Side-chain swaps in a nanobody against a Flavobacterium nuclear transport factor 2 family protein

The target is a nuclear transport factor 2 family protein from Flavobacterium: MKIIIKFRFPMSNTIPRTHQDVILQAEIELLKALTNNDKELLEKVIHEDIVYTNENGETFIGRNKLQINDMKVMNITFLEILEREINIFNNVAIVNTLEKRDGTFLGIAFKANYRVTRTWKFYGKRWLLIAASTVLI

The starting nanobody, numbered straight along its chain: QVQLQESGGGLVQPGGSLRLSCAASGDTSNIFATGWYRQSPGKQRELVATILNDGRIFHVYSVKGRFTISRENAKNAWYLQMNSLKPEDTGVYYCHAVDNSLTPSWGQGTQVTVSS

Predicted structure:
Amino acid sequence: MKIIIKFRFPMSNTIPRTHQDVILQAEIELLKALTNNDKELLEKVIHEDIVYTNENGETFIGRNKLQINDMKVMNITFLEILEREINIFNNVAIVNTLEKRDGTFLGIAFKANYRVTRTWKFYGKRWLLIAASTVLI
Amino acid sequence: QVQLQESGGGLVQPGGSLRLSCAASGDTSNIFATGWYRQSPGKQRELVATILNDGRIFHVYSVKGRFTISRENAKNAWYLQMNSLKPEDTGVYYCHAVDNSLTPSWGQGTQVTVSS
Repeated sequence: MKIIIKFRFPMSNTIPRTHQDVILQAEIELLKALTNNDKELLEKVIHEDIVYTNENGETFIGRNKLQINDMKVMNITFLEILEREINIFNNVAIVNTLEKRDGTFLGIAFKANYRVTRTWKFYGKRWLLIAASTVLI
Repeated sequence: QVQLQESGGGLVQPGGSLRLSCAASGDTSNIFATGWYRQSPGKQRELVATILNDGRIFHVYSVKGRFTISRENAKNAWYLQMNSLKPEDTGVYYCHAVDNSLTPSWGQGTQVTVSS
């Protein structure tokens, strides 16, 4: 999987590189866990009370309610980041991406581009994903 | 092998209603999800609504509040109640089933035309 990352000026002038590197690493771990269906890693990076809205406008509250927890429902087999913007607000980071995703939904193959917004929050030792939304492009 | 047969399509005026039915036969013991897809002229087949064996329902945003999917397990049948129909709902509607191995089955399709 190839990940392409963009940073927008002037955000780079106000945010230390190590903070951006930490968020980028959290993003890489999340996306790898999604494509590998690594439930153990997902539980370590996704907050248990996450709020997620899918491309159909359906909202899921709670990590155990996410479509990605059930491979029969959602199986992402390929994910490429085409654009990424990271904005850090103290202990909160908002990441916006343009992503190409391939996979299956209820066994039916899909290939599509998505605009995704993810919200990360720092909890003392690690960043956890607390919200995400997906818009089909 | 599961065989699916749709019924209930037809011509209706905007604002009208139709009820689609799907009857399944053959080996239905492992069906995981049942639903409806549609294909409009010049477009790809798209999800309309699906209901899983655990009761979860998924549907496309444009039909939310207008279409209702239901399932009658004793008859191996499921239904799509389509209310407040719009011209953009015109297309061929396919019933759909997916088994626990994620093997899909499709009906032959039934035409729905919404036109004044």

All structures here are computed, so every effect on binding is a prediction and none is a measurement.

Provided the binder's Phe32 is swapped to Tyr, its hold on the target is predicted to tighten greatly. This CDR1 ring lies against the target's Lys72 and Leu106. Tyr keeps those contacts and adds a hydrogen bond to the target's Asp70. In the framework, Leu47 also meets the target's Phe105, and Tyr61 forms a backbone hydrogen bond with the target's Asn56. The likely benefit is a hydroxyl that reaches a carboxylate while the ring stays in place. This mutant becomes the parent, the design on which further swaps are made.

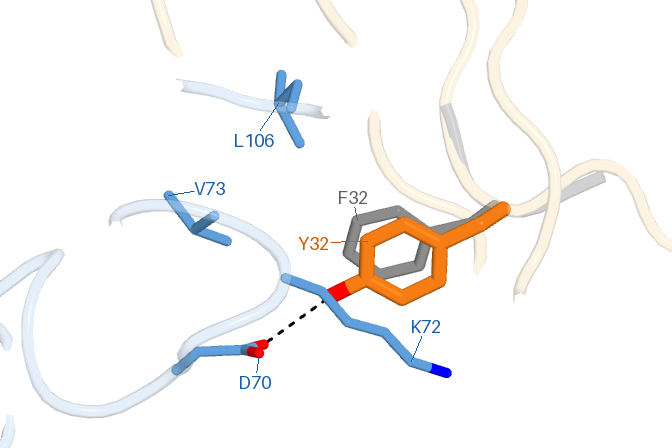
Phe32 to Tyr, with the old side chain in gray, the new one in orange and the target's Asp70, Lys72, Val73 and Leu106 in blue. In every panel, a dashed line is a polar contact in that particular model; some don't hold up in repeat predictions, and the text doesn't count them.

Basically, Thr103 to Val in the binder's CDR3 pushes predicted binding downward. Neither side chain makes a lasting contact with the target, but nearby Val98 loses the target's Leu106, and Asn100 loses its hydrogen bond to the target's Lys72. Replacing a hydroxyl with a methyl may shift the loop in this particular parent, though that is only an inference. Thr103 stays.

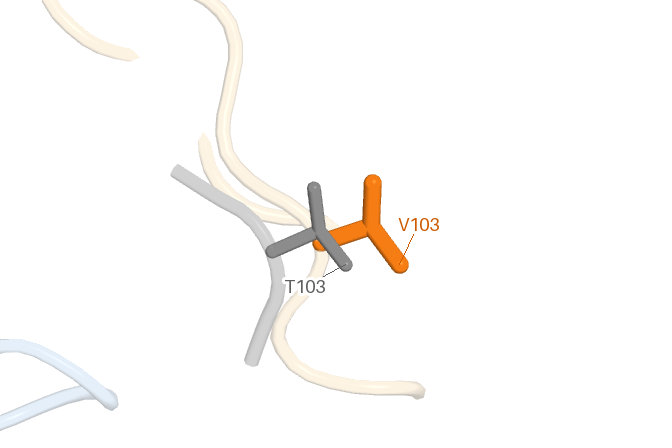
Thr103 to Val, with no target residue near enough to show.

The model's verdict on Tyr32 to Lys together with Leu102 to Phe is severely impaired binding. Lys32 has no stable partner, so the binder gives up Tyr's hydrogen bond to Asp70 and its contacts with Lys72 and Leu106. In CDR3, Phe102 keeps the target's Lys72 and adds Leu106, but hydrogen bonds from the binder's His59 and Asn100 disappear. A flexible, positive side chain seems a poor replacement for a ring beside a target lysine, although the two swaps can't be judged separately. Both are dropped.

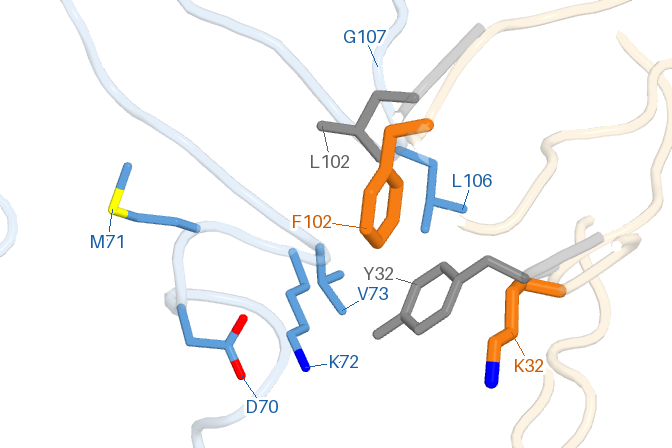
Tyr32 to Lys and Leu102 to Phe, shown with the target's Asp70 through Val73, Leu106 and Gly107.

Tyr32 to Leu plus Asn100 to Asp: a much worse binder, by prediction. Leu32 still touches the target's Lys72, but it loses Leu106 and has no polar group to offer Asp70. Asp100 in CDR3 holds Lys72 through a hydrogen bond involving backbone. The binder's Arg56 in CDR2 also loses its salt bridge to Asp70, so that carboxylate is stripped of its polar partners on the binder. This may outweigh the new contacts that form elsewhere, though the mutant alone can't say which swap is responsible. The parent is unchanged.

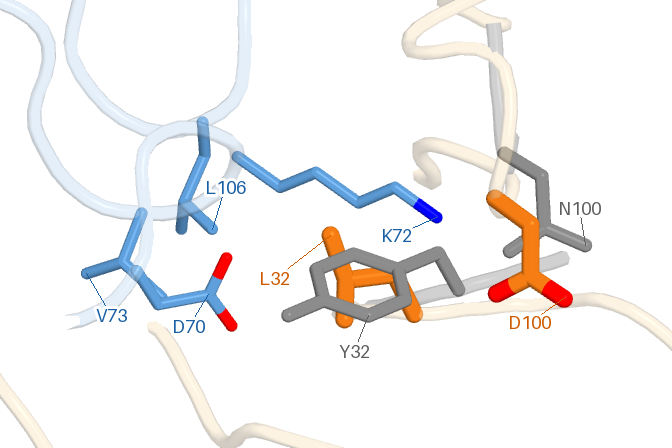
Tyr32 to Leu and Asn100 to Asp, with the target's Asp70, Lys72, Val73 and Leu106.

Against the parent, Leu52 to Trp with Leu102 to Asn is predicted to leave the nanobody a far poorer binder. Locally it looks attractive. In CDR2, Trp52 keeps the target's Leu106, adds Val73 and hydrogen bonds to the backbone of Lys72. Asn102 trades its contact with Lys72 for Gly107 and a hydrogen bond to the backbone of Met71. However, the binder's Tyr32 loses its bond to Asp70, and both it and Ala33 come away from Leu106. Perhaps the bulky indole crowds CDR1, but Asn102 could contribute too. Neither swap is kept.

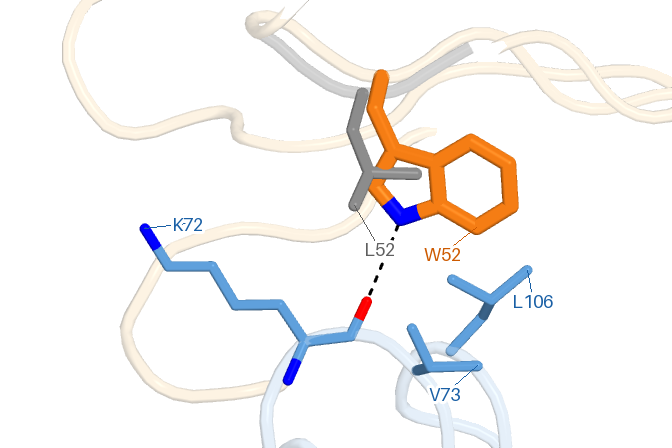
Leu52 to Trp, with the target's Lys72, Val73 and Leu106.

The mutant carrying Leu52 to Ile and Leu102 to Thr performs better than the parent in the predictions. Ile52 only grazes the target's Val73 and Leu106, while the smaller Thr102 keeps the contact with Lys72. The gains are elsewhere in CDR3, where His96 forms a hydrogen bond to the backbone of the target's Leu106 and Pro104 settles against Gly107. Tyr32 and Ala33 again slip from Leu106, but this time the bond to Asp70 survives. These compact, beta-branched side chains may let CDR3 sit more snugly, though the credit belongs to the pair. Both go into the new parent.

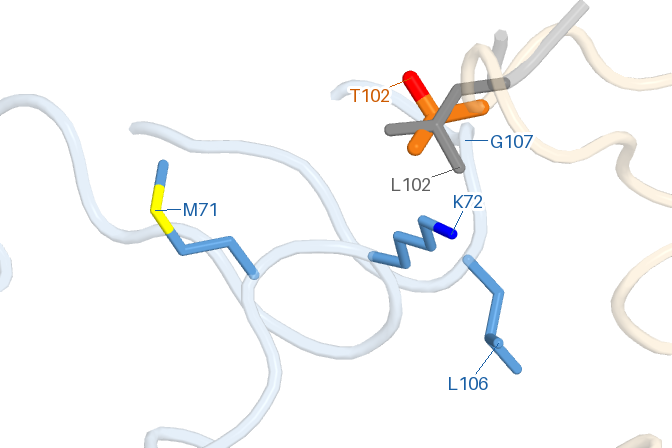
Leu102 to Thr, with the target's Met71, Lys72, Leu106 and Gly107.

With Ala33 swapped to Val, the binder's grip is expected to loosen sharply. Ala33 in CDR1 just brushes the target's Leu106, and Val makes fuller contact with it. The binder's Leu47 and Ile52 also gain hydrophobic contacts, while its Val60 loses the target's Asn56. These changes don't explain so large a drop. There may simply be too little room for a branched side chain, so that the binder has to reseat itself. Ala33 is retained.

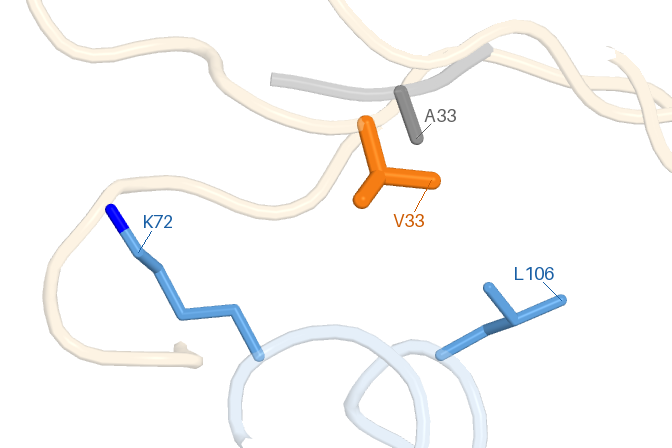
Ala33 to Val, with the target's Lys72 and Leu106.

In short, Phe58 to Tyr moves predicted binding upward. This CDR2 ring rests against the target's Glu58, Phe60, Gln67 and Val73, and Tyr touches the same residues. No new hydrogen bond appears, so the contacts don't account for the gain. The site mixes polar and hydrophobic side chains, which could suit a ring with a polar tip. Tyr58 is carried forward in the parent.

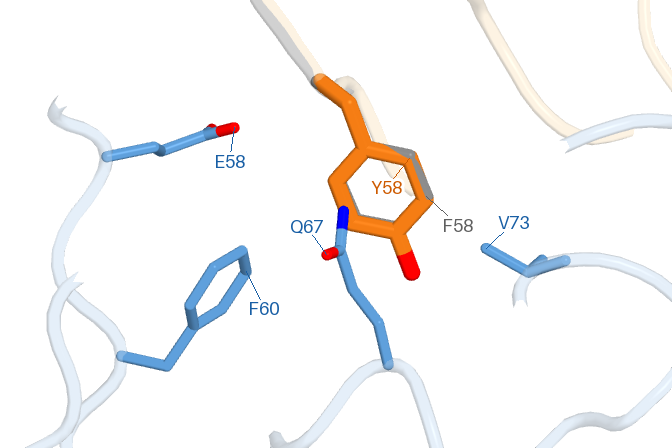
Phe58 to Tyr, with the target's Glu58, Phe60, Gln67 and Val73.

For His96 to Met, the model reports heavily impaired binding. The binder's His96, at the base of CDR3, lies against the target's Leu106 and Ile108 and hydrogen bonds to the Leu106 backbone. Met can't supply that bond and only skims Leu106. The binder's Pro104 picks up Ile108, but Tyr32 and Arg56 fit less closely around Asp70, and Val60 leaves the target's Asn56. Even among hydrophobic side chains, the target's backbone apparently wants a polar partner, and the flat imidazole provides one while also filling the space. His96 stays.

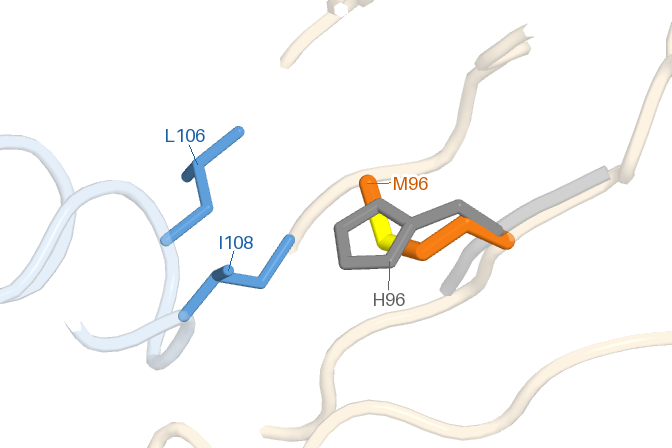
His96 to Met, with the target's Leu106 and Ile108.

Ser101 to Asn with Thr103 to Val: essentially no change in predicted binding. Neither CDR3 position engages the target consistently, before or after. Val103 was harmful earlier, so its cost seems to depend on context, either the swaps the parent has since acquired or the accompanying Asn101. The parent stays as it is.

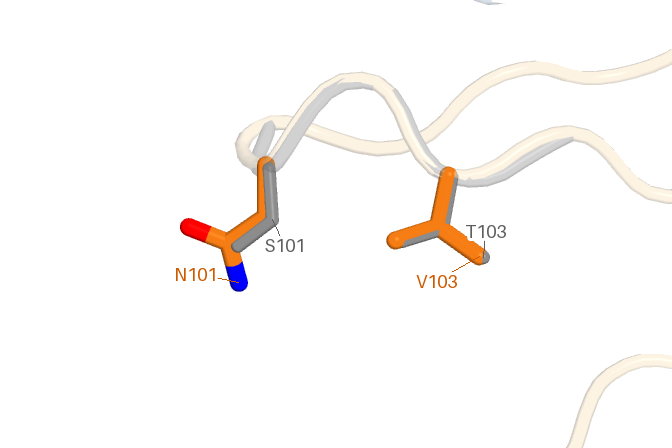
Ser101 to Asn and Thr103 to Val, with no target residue close enough to draw.

Compared with the parent, Asn100 to Asp plus Ser101 to Asn is predicted to leave binding about where it was. The hydrogen bond from the binder's position 100 to the target's Lys72 becomes a salt bridge, and Asn101 makes no lasting contact. Pairing charges sounds like an upgrade, but here it brings no net gain, and the swaps aren't adopted.

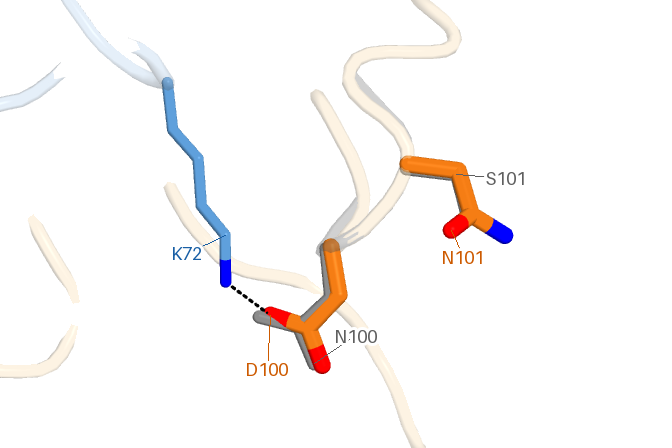
Asn100 to Asp and Ser101 to Asn, with the target's Lys72.

The mutant with Asn100 to Asp alone performs on par with the parent in the model. The same salt bridge to the target's Lys72 forms, so Asn101 wasn't masking a benefit. A carboxylate costs more to pull out of water than an amide does, which may cancel the extra attraction. The result also points to Leu32 as the likelier problem in the earlier pairing with Asp100, although that parent was different. Asn100 remains.

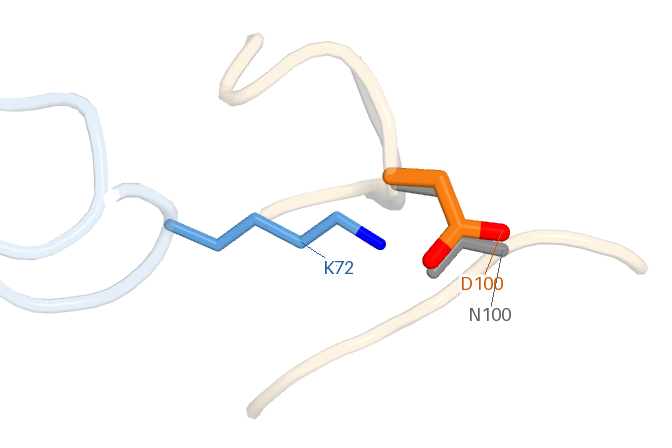
Asn100 to Asp, with the target's Lys72.

If Tyr32 is swapped to His, the binder's predicted hold weakens greatly. His32 still hydrogen bonds to the target's Asp70 and touches Lys72, but it lacks Tyr's close fit against Asp70. Farther away, the binder's Tyr58 loses the target's Glu58, and both Val60 and Tyr61 let go of Asn56, despite small gains around Ile52 and Asn100. A hydrogen bond at position 32 is evidently not enough. The shorter ring may have to pull the binder out of position to make it. The parent keeps Tyr32.

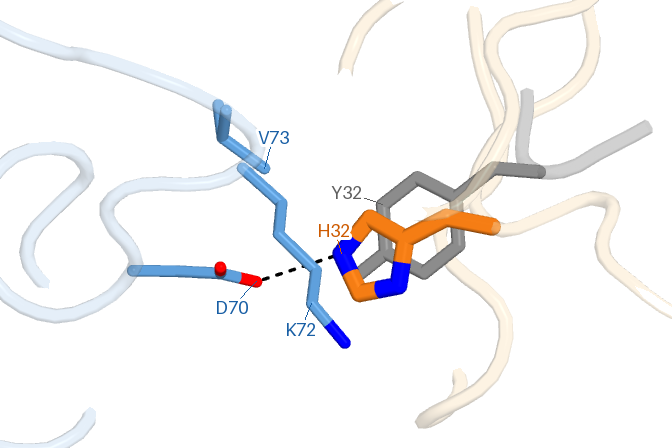
Tyr32 to His, with the target's Asp70, Lys72 and Val73.

Put simply, Thr50 to Phe sends predicted binding down. Thr50 in CDR2 touches the target's Leu106, and Phe extends that to Val73 and Phe105. In exchange, the binder's Tyr58 loses Gln67 and Val73, and its Arg56 sits less closely against Asp70. The new ring seems to compete for surface that Tyr58 already uses well. The swap is discarded.

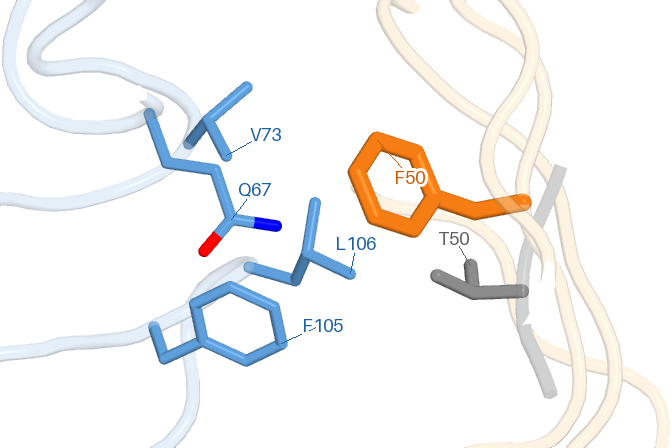
Thr50 to Phe, with the target's Gln67, Val73, Phe105 and Leu106.

The model's result for Ser101 to Asn by itself is practically unaltered binding. As in the paired mutants, this CDR3 position has no regular partner on the target, so exchanging one small polar side chain for another has little to act on. The parent keeps Ser101.

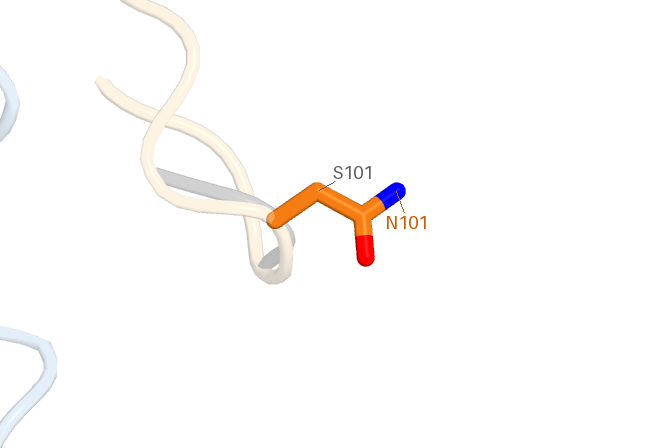
Ser101 to Asn, with no target residue in drawing range.

Thr28 to Ile with Asn100 to Asp: no real change in computed binding. Position 28 in CDR1 stays clear of the target with either side chain, and Asp100 again forms its salt bridge to the target's Lys72 without a payoff. Neither swap is taken up.

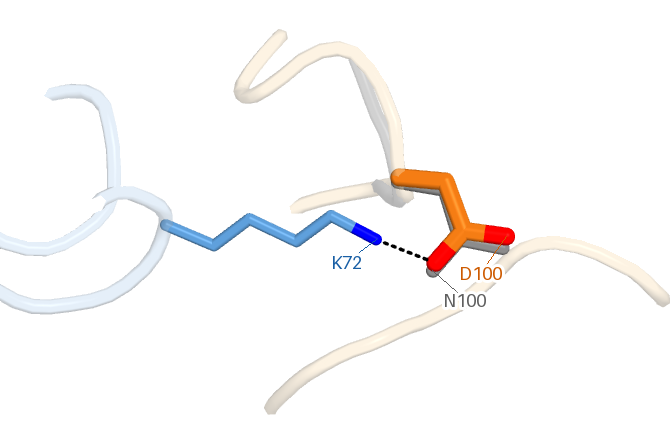
Asn100 to Asp, shown beside the target's Lys72.

The best design overall carries Phe32 to Tyr, Leu52 to Ile, Phe58 to Tyr and Leu102 to Thr. It is predicted to bind far better than the starting nanobody, and its interface is modelled with confidence.

Its sequence is: QVQLQESGGGLVQPGGSLRLSCAASGDTSNIYATGWYRQSPGKQRELVATIINDGRIYHVYSVKGRFTISRENAKNAWYLQMNSLKPEDTGVYYCHAVDNSTTPSWGQGTQVTVSS

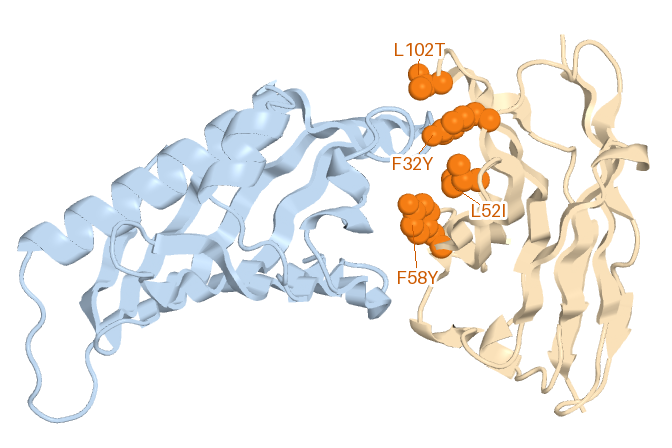
The whole final complex, with the target in pale blue, the binder in pale orange and the side chains that differ from the start as orange spheres.

For this target, the predictions favor a binder that serves Asp70 and Lys72 with both shape and polarity. That means Tyr at binder position 32, Arg56 to pair with Asp70, and Asn or Asp at 100 for Lys72. They also favor Tyr at binder position 58, over the target's Glu58, Phe60, Gln67 and Val73, with the binder's His59 and Tyr61 making backbone hydrogen bonds to Glu58 and Asn56.

The target's stretch from Phe105 to Ile108 is covered by the binder's Tyr37, Leu47, Thr50, Val98, Pro104 and Trp106, and the predictions favor His96 there to satisfy the Leu106 backbone. They prefer small side chains at binder positions 33 and 50, and Ile52 with Thr102 as a pair, while the swaps at 28 and 101 make little difference. What they disfavor is replacing Tyr32 or His96, or adding bulk around the target's Leu106, where extra contacts repeatedly come with weaker predicted binding.